Scientist: How does a small protein grip a surface where a charged arginine sits among alanines, a valine and a tryptophan? Charge and grease call for different partners. The target is a DUF664 domain-containing protein from Actinomycetes, and the design is a 77-residue helical minibinder.

Target sequence: MPAHVPSLNSEGPQLAAYINQQLDGIANAAYGLTEKQAHAAPTASSLSIAALINHTTQATASWLDRVEAAPGEPADKPASVREAAARHAAEWSPQRSLAELIEALRALQTRVSAIGDRVDVTTAVPVPSDAPWWPKDTESWQVRWVLMHLIEEIARHAGHADIVRESIDGATMYELLAGAEGWPETDWLKPWPGPRSSMSP

Starting binder: SEDPEELYDLFRAVFNILRSDDDDDEEKLIKIAMYMVRNYSQSFIEKKYKEFGEENNDDFVEEAANIIRYMRSQIFG

Co-folded model of the target and the binder:
Amino acid sequence: MPAHVPSLNSEGPQLAAYINQQLDGIANAAYGLTEKQAHAAPTASSLSIAALINHTTQATASWLDRVEAAPGEPADKPASVREAAARHAAEWSPQRSLAELIEALRALQTRVSAIGDRVDVTTAVPVPSDAPWWPKDTESWQVRWVLMHLIEEIARHAGHADIVRESIDGATMYELLAGAEGWPETDWLKPWPGPRSSMSP
Amino acid sequence: SEDPEELYDLFRAVFNILRSDDDDDEEKLIKIAMYMVRNYSQSFIEKKYKEFGEENNDDFVEEAANIIRYMRSQIFG
């Protein structure tokens, strides 16, 4: 995705493009990392790049399941809040390789684009009535609300990923974007040059 | 800090939930988790988990912490 999302003529594709830009941001924070670096928690928090990728991918997929089932409910729901909480905790401790995590994120982005091209953004998405943390006076969201919420959530985690990456090796967001997308070097932006201890190809 | 009045309010709320005759264990955990999410910061909750659960390897406290984390994820992302 380019640094700015293109201006599009319809809301579904436009919101999907913003979601995918923010997913690119999380993936770019992983650019050039080793497995050990991706799973490190180098800040005061327990966050790692690998955990951020896995949680964000799984959380987004869950919201998209709600969108695809709308105006019905998704078929595959956890049996209880305890089961849902256990699944959520596991999302933050991924056992998968960085390559597998990135592959899943890229597959999710294809799904995001396909949904954005198809949805009616006004379709009602049921709010789970058995979840006490949602406001009782809201029976449904619109699809546009869900897509805007995804932009919000993923952008926050992209910011987390940027800070985690800086704590690993000092690399910053625009260097990583330029490196990952193969941008030419300019006077004011140098693509990330690679690990300090390795030779450039 | 440990404000005595804040700790009293917490113990009172938790005790009232636990003594309910109508709720099963899961319902009680959900109600305690909702109270904690509504009234305390994530950093306070994580600090208490470290002080009481992590050191003692207490499965109930770990499960409650996981429920709180899940609820925040559903509300805030």
């Amino acid at each position: 995705m380019p640094a700015h999302v293109p201006s599009l003529n319809s809301e579904g594709p436009q919101l999907a493009a913003y979601i995918n830009q923010q997913l690119d941001g999380i993936a770019n924070a992983a650019y050039g990392l080793t497995e050990k670096q991706a799973h490190a928690a180098p800040t005061a928090s327990s966050l790692s790049i690998a955990a951020l990728i896995n949680h964000t991918t799984q959380a987004t997929a869950s919201w998209l399941d709600r969108v695809e089932a709308a105006p019905g409910e998704p078929a595959d729901k956890p049996a209880s809040v305890r089961e849902a909480a256990a699944r959520h905790a596991a999302e933050w401790s991924p056992q998968r390789s960085l390559a597998e995590l990135i592959e899943a994120l890229r597959a999710l982005q294809t799904r995001v684009s396909a949904i954005g091209d198809r949805v009616d953004v006004t379709t009602a998405v049921p709010v789970p009535s058995d979840a006490p943390w949602w406001p009782k006076d809201t029976e449904s969201w619109q699809v546009r609300w869900v897509l805007m919420h995804l932009i919000e959530e993923i952008a926050r985690h992209a910011g987390h990923a940027d800070i985690v990456r800086e704590s690993i090796d000092g690399a910053t967001m625009y260097e990583l974007l330029a490196g990952a997308e193969g941008w030419p070097e300019t006077d004011w932006l140098k693509p990330w040059p690679g690990p300090r201890s390795s030779m450039s190809p | 800090s440990e404000d005595p009045e804040e700790l009293y309010d917490l113990f009172r709320a938790v005790f009232n939930i636990l003594r309910s005759d109508d709720d099963d264990d899961e319902e009680k955990l959900i109600k305690i988790a909702m109270y904690m999410v509504r009234n305390y910061s994530q950093s306070f909750i994580e600090k208490k988990y470290k002080e009481f659960g992590e050191e003692n390897n207490d499965d109930f406290v770990e499960e409650a912490a996981n429920i709180i984390r899940y609820m925040r994820s559903q509300i805030f992302g």

Colleague: Every structure and outcome here is computed, with nothing measured at the bench. Initially, binder Y70 lies across target V81, A84, A85, H88 and W133, while binder E63 forms a salt bridge with target R82. Swaps are always in the binder, and each mutant is compared with the parent, the best design so far.

Scientist: Take E26D, L29E and N66R. In helix 2, E26 hydrogen-bonds to the backbone of target V81, and both E26 and L29 lean on target R82. N66, in helix 4, grazes target A85 and A89. Is predicted binding improved or set back?

Colleague: Set back, so the parent stays. The mutant has no reliable placement on the target, and the three swaps can't be judged separately.

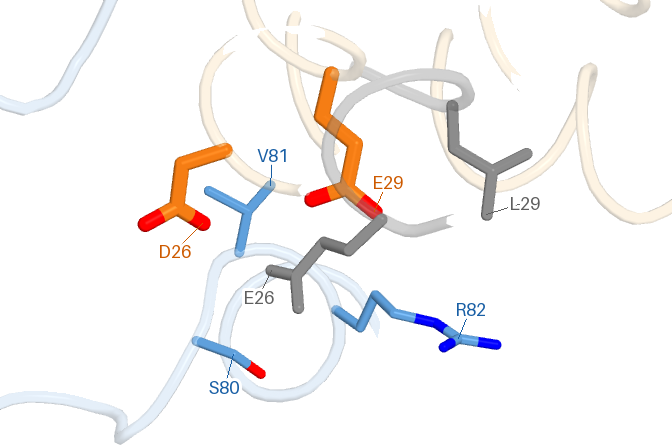
E26D and L29E overlaid on the parent's pose near target S80, V81 and R82, with old side chains gray, new ones orange and target residues blue. Throughout, dashed lines are the polar contacts of just the one model drawn; some don't hold up in repeat predictions, and the text doesn't count them.

Scientist: R72H changes a helix 4 residue with no lasting target contact. True or false: the mutant is predicted to bind less tightly.

Colleague: False; it is predicted to bind more tightly and becomes the parent. H72 has no steady partner either. Binder Q74 gains a hydrogen bond to target R66 and contact with target W134, while binder I30 loses target V81 and binder M34 loses target P132 and W133. The benefit may be indirect.

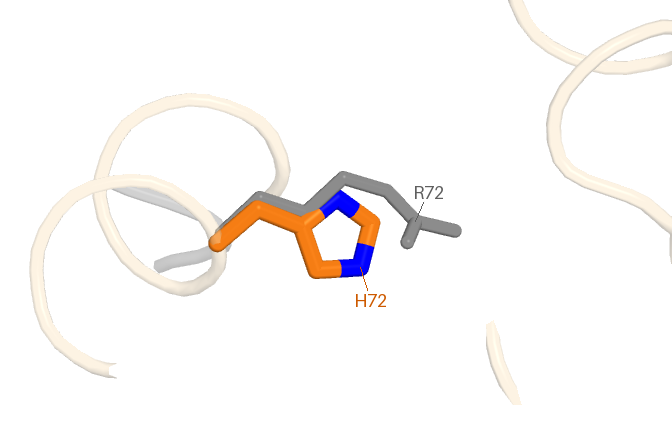
R72H, with no target residue near enough to draw.

Scientist: E26Y replaces the glutamate that bonds to target V81's backbone and rests on R82. Which is expected to bind more tightly, mutant or parent?

Colleague: The mutant, by far, and it is carried forward. Y26 lies against target S80, V81 and R82. That arginine gains a salt bridge from binder D21, plus packing and a backbone hydrogen bond from binder L18. Binder L29 leaves it, and Q74 loses its recent contacts. The broad ring probably helps seat the arginine among these partners.

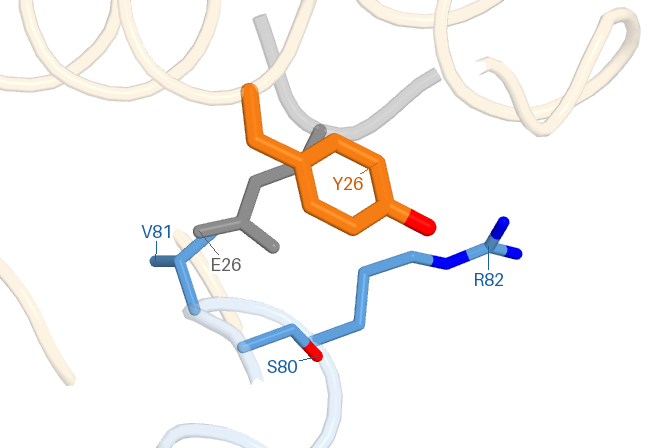
E26Y beside target S80, V81 and R82.

Scientist: Consider D21G, S43A and N66D. Loop residue D21 pairs with target R82, S43 in helix 3 has no steady partner, and N66 rests on target A89. How does predicted binding shift, if at all?

Colleague: Downward. D66 keeps its contact and A43 makes none, but G21 only brushes target R82, and binder Y26 slips off that arginine. The missing salt bridge is a plausible cause, though it isn't isolated.

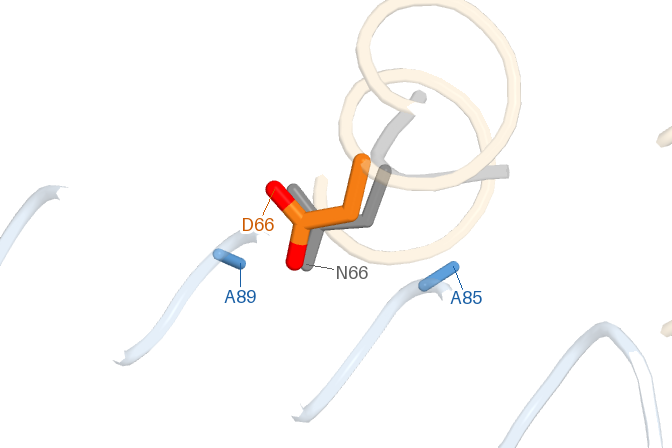
N66D beside target A85 and A89.

Scientist: What about L18E, N66I and Q74L? L18 in helix 1 holds target R82, while N66 and Q74 in helix 4 touch target A89 and W133, respectively. Is this a worse binder in the predictions?

Colleague: Yes, far worse, with no trustworthy bound arrangement. Losing leucine's packing could matter, but so could either other swap.

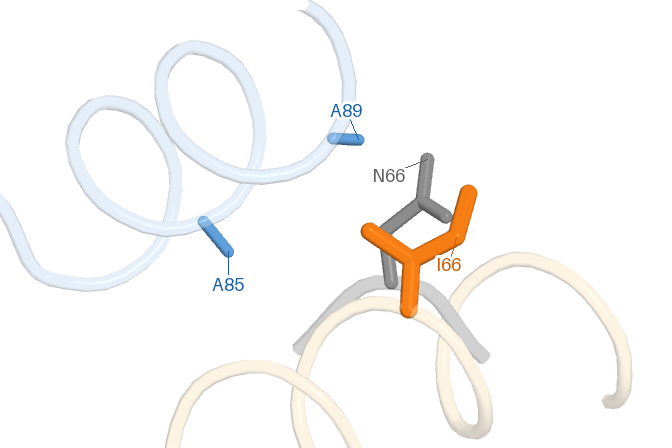
N66I beside target A85 and A89.

Scientist: Q74M alone changes that glutamine against target W133. A predicted improvement or a regression?

Colleague: A regression. M74 still touches the tryptophan, so the contacts don't explain it. Perhaps this position prefers a polar tip.

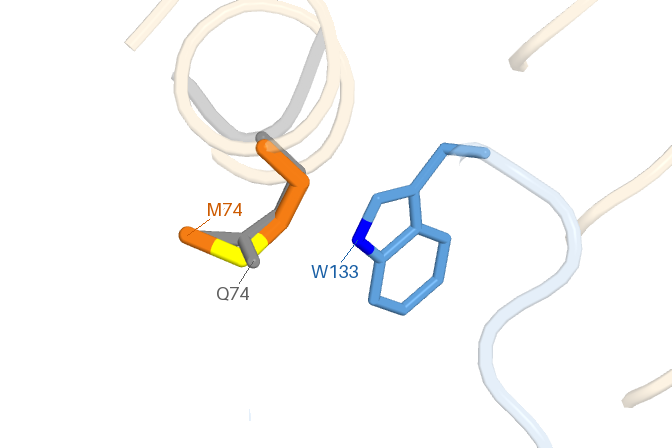
Q74M beside target W133.

Scientist: Now L29K, R38P and E63Q. In helix 2, L29 skims target V81 and R38 skims target W133; in helix 4, E63 pairs with target R82. True or false: modelled binding weakens.

Colleague: True, and greatly. No dependable pose emerges. Proline may disrupt the helix, and glutamine cannot make a salt bridge, but their shares of the loss are unknown.

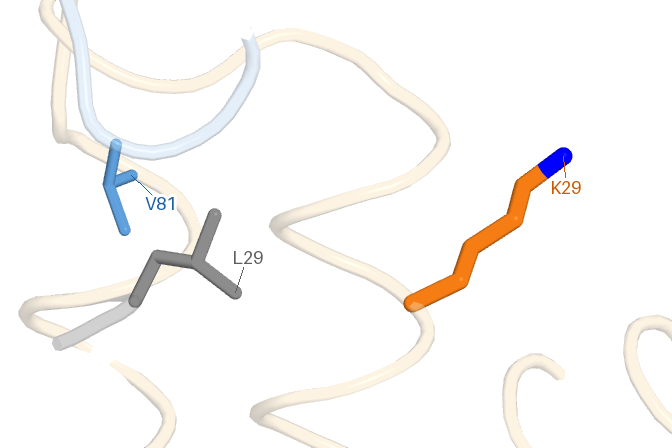
L29K overlaid on the parent's pose near target V81.

Scientist: I30L changes a helix 2 residue that, in this parent, meets target V81, P132 and W133. Which is predicted to hold more tightly?

Colleague: The parent, by a wide margin. L30 keeps only target P132, and binder L18 loses its backbone bond to target R82. Leucine has the same atoms as isoleucine but branches farther from the backbone, so shape seems to matter here beyond greasiness.

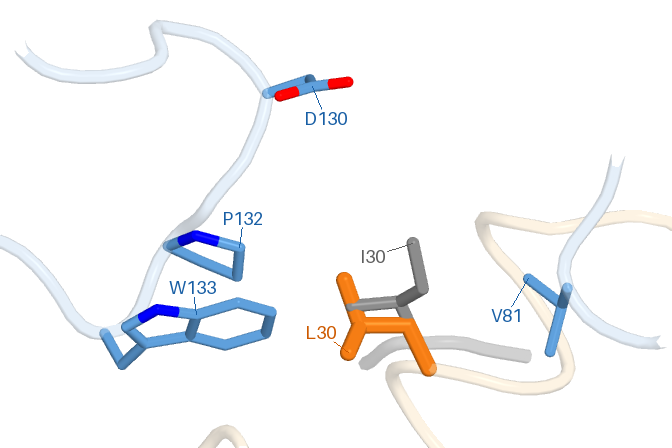
I30L beside target V81, D130, P132 and W133.

Scientist: Take K31E, M71I and G77Y. K31 in helix 2 has no regular target partner, M71 in helix 4 touches target W133, and the terminal G77 grazes target E153. Does predicted binding move?

Colleague: It moves upward, and all three swaps enter the parent. E31 stays unengaged and I71 keeps the tryptophan. Y77 makes a backbone hydrogen bond with target H149 and lies against target E153, R156 and H157. A ring covering surface that glycine couldn't reach is a likely explanation, although no mutant tests it alone.

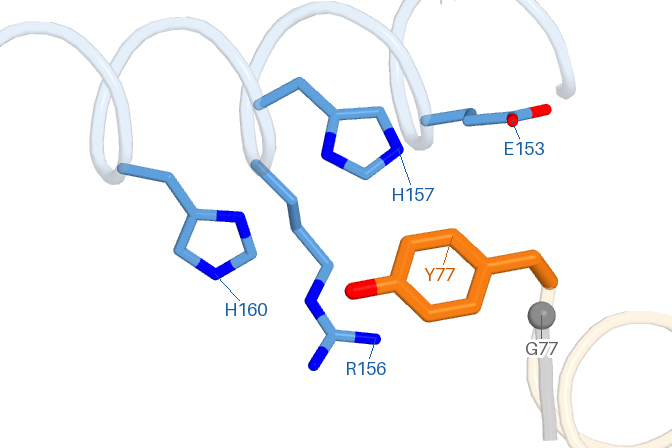
G77Y beside target E153, R156, H157 and H160.

Scientist: P4K alters a helix 1 residue with no stable target contact. Is the mutant expected to bind worse?

Colleague: No, about the same, so the parent stays. K4 finds no partner either, which probably explains the indifference.

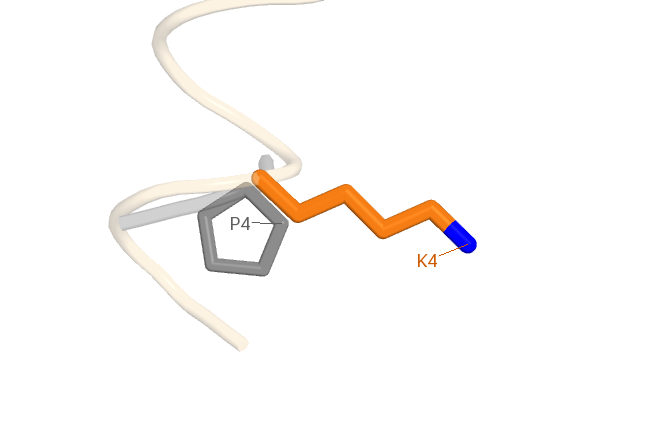
P4K, with no target residue near enough to draw.

Scientist: Consider F60M, E63K and R69K. Loop residue F60 brushes target R82, E63 pairs with it, and R69 in helix 4 brushes target H88. Improvement or regression in computed binding?

Colleague: A large regression. M60 and K63 lose contact, while K69 still brushes the histidine. Binder Y26 gains a hydrogen bond to target R82 but leaves target V81. Reversing a charge beside the arginine is the natural suspect, though the accompanying swaps may contribute.

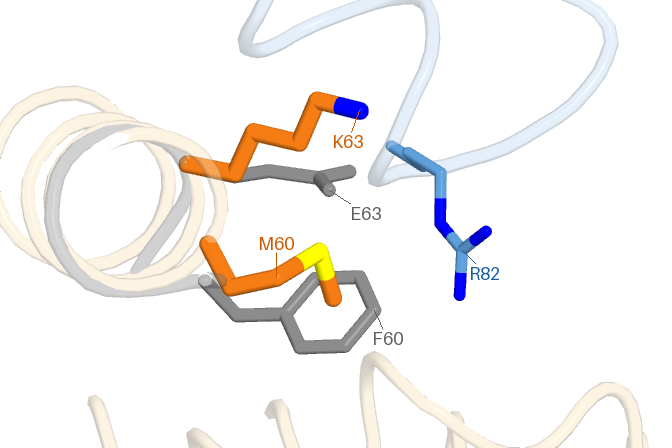
E63K and F60M near target R82.

Scientist: S73H replaces a helix 4 serine that touches and hydrogen-bonds to target H88. True or false: predicted binding is weaker.

Colleague: False; it is roughly equal, and the parent keeps serine. H73 touches target H55 and H88, with its hydrogen bond now going to H55. One bond apparently substitutes for another.

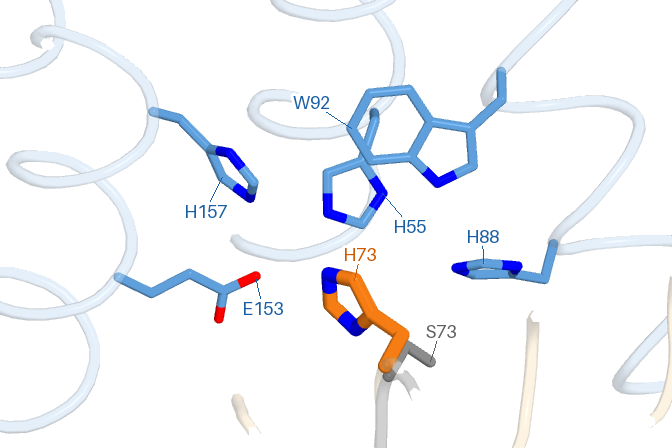
S73H among target H55, H88, W92, E153 and H157.

Scientist: L18W changes the leucine that meets target R82 through packing and a backbone bond. Which has the tighter predicted grip?

Colleague: The parent, by a long way. W18 keeps both interactions, and binder Y26 gains a hydrogen bond to the arginine. However, Y26 leaves target S80 and binder E63 loses its salt bridge. The bulky ring may disturb the arrangement around the arginine.

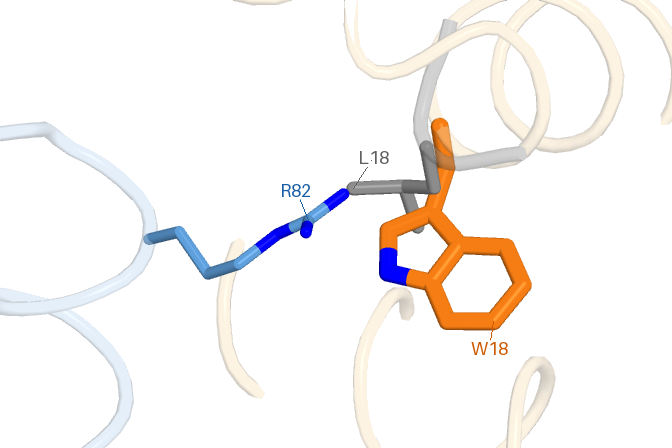
L18W beside target R82.

Scientist: Q74E returns to the glutamine on target W133. How does modelled binding shift?

Colleague: It doesn't appreciably, so glutamine stays. E74 keeps the packing and adds a hydrogen bond to the tryptophan, perhaps offset by the cost of partly burying a charge. Alongside Q74M, this suggests a preference for a polar tip.

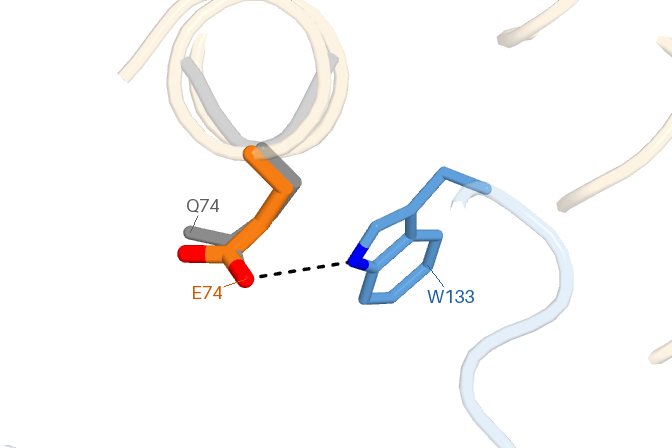
Q74E beside target W133.

Scientist: Now D21S, L29V and R38E. D21 pairs with target R82, while L29 and R38 lightly touch target V81 and W133, respectively. Is predicted binding worse?

Colleague: Yes, it is worse. None of the replacements keeps a steady contact. Both mutants that remove D21 fall behind, which points to its salt bridge, though each carries other swaps.

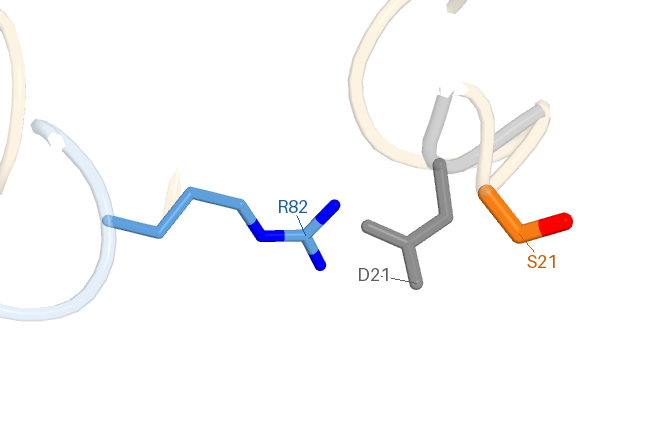
D21S near target R82.

Scientist: V61A changes a helix 4 residue without a persistent target partner. A predicted step forward or back?

Colleague: Neither; it is on par, and the parent stands. A61 also makes no steady contact, so the trimming probably leaves the interface alone.

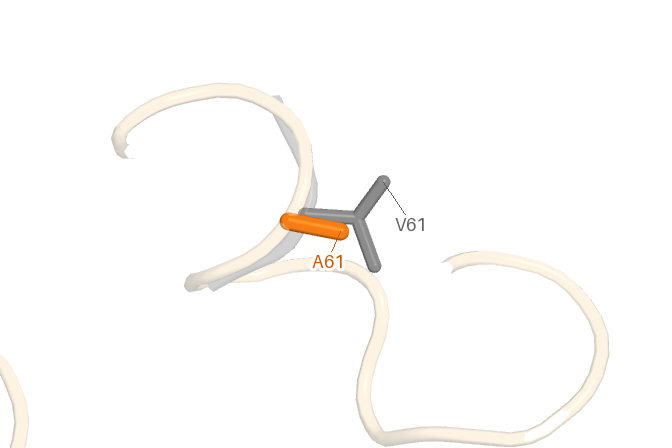
V61A, with no target residue near enough to draw.

Scientist: Take L18K, Y70F and S73P. L18 holds target R82, Y70 in helix 4 spans target V81, A84, A85, H88 and W133, and S73 bonds to that histidine. True or false: expected binding falls.

Colleague: True, and steeply, with no credible docked arrangement. Lysine may repel the arginine, proline may kink the helix, and phenylalanine lacks tyrosine's hydroxyl. These effects can't be separated.

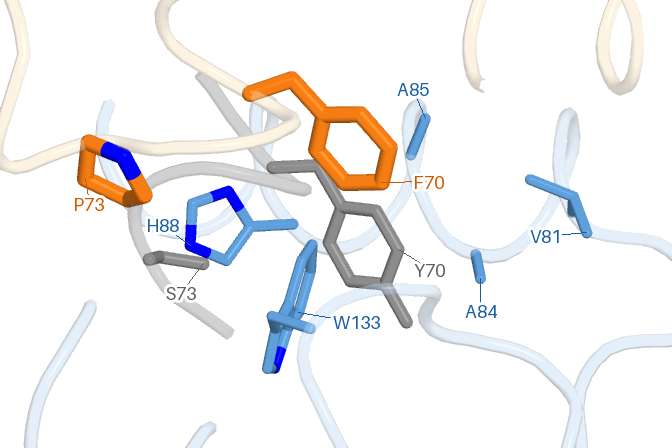
Y70F and S73P near target V81, A84, A85, H88 and W133.

Scientist: Which design comes out best overall?

Colleague: The one carrying E26Y, K31E, M71I, R72H and G77Y. It is predicted to bind far better than the start, with a confidently modelled interface.

Final binder: SEDPEELYDLFRAVFNILRSDDDDDYEKLIEIAMYMVRNYSQSFIEKKYKEFGEENNDDFVEEAANIIRYIHSQIFY

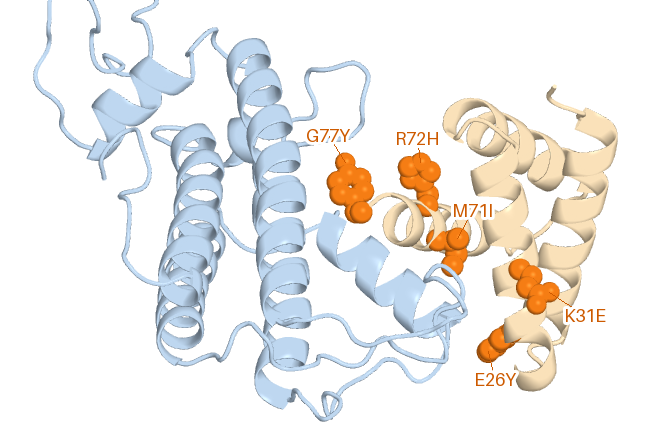
The whole final complex, with the target pale blue, the binder pale orange and side chains that differ from the start as orange spheres.

Scientist: So what does this target want from a binder?

Colleague: The predictions favor surrounding target R82 with both charge and packing: acids at binder positions 21 and 63, leucine at 18, and tyrosine at 26. Over target V81, P132 and W133 they favor a fitted hydrophobic surface, with isoleucine at binder position 30 and M34 nearby.

In the favored design, helix 4 covers the target's alanines with N66, I67 and Y70, meets target H88 with a hydrogen-bonding residue at 73, and flanks target W133 with I71 and glutamine or glutamate at 74. Binder Y77 extends the interface to target H149, E153, R156 and H157, though its own contribution is inferred.

The predictions argue against tryptophan at binder position 18, leucine at 30 and methionine at 74. Less directly, the combined swaps warn against putting prolines within the contact helices, removing the acids around target R82, or placing a positive charge beside it.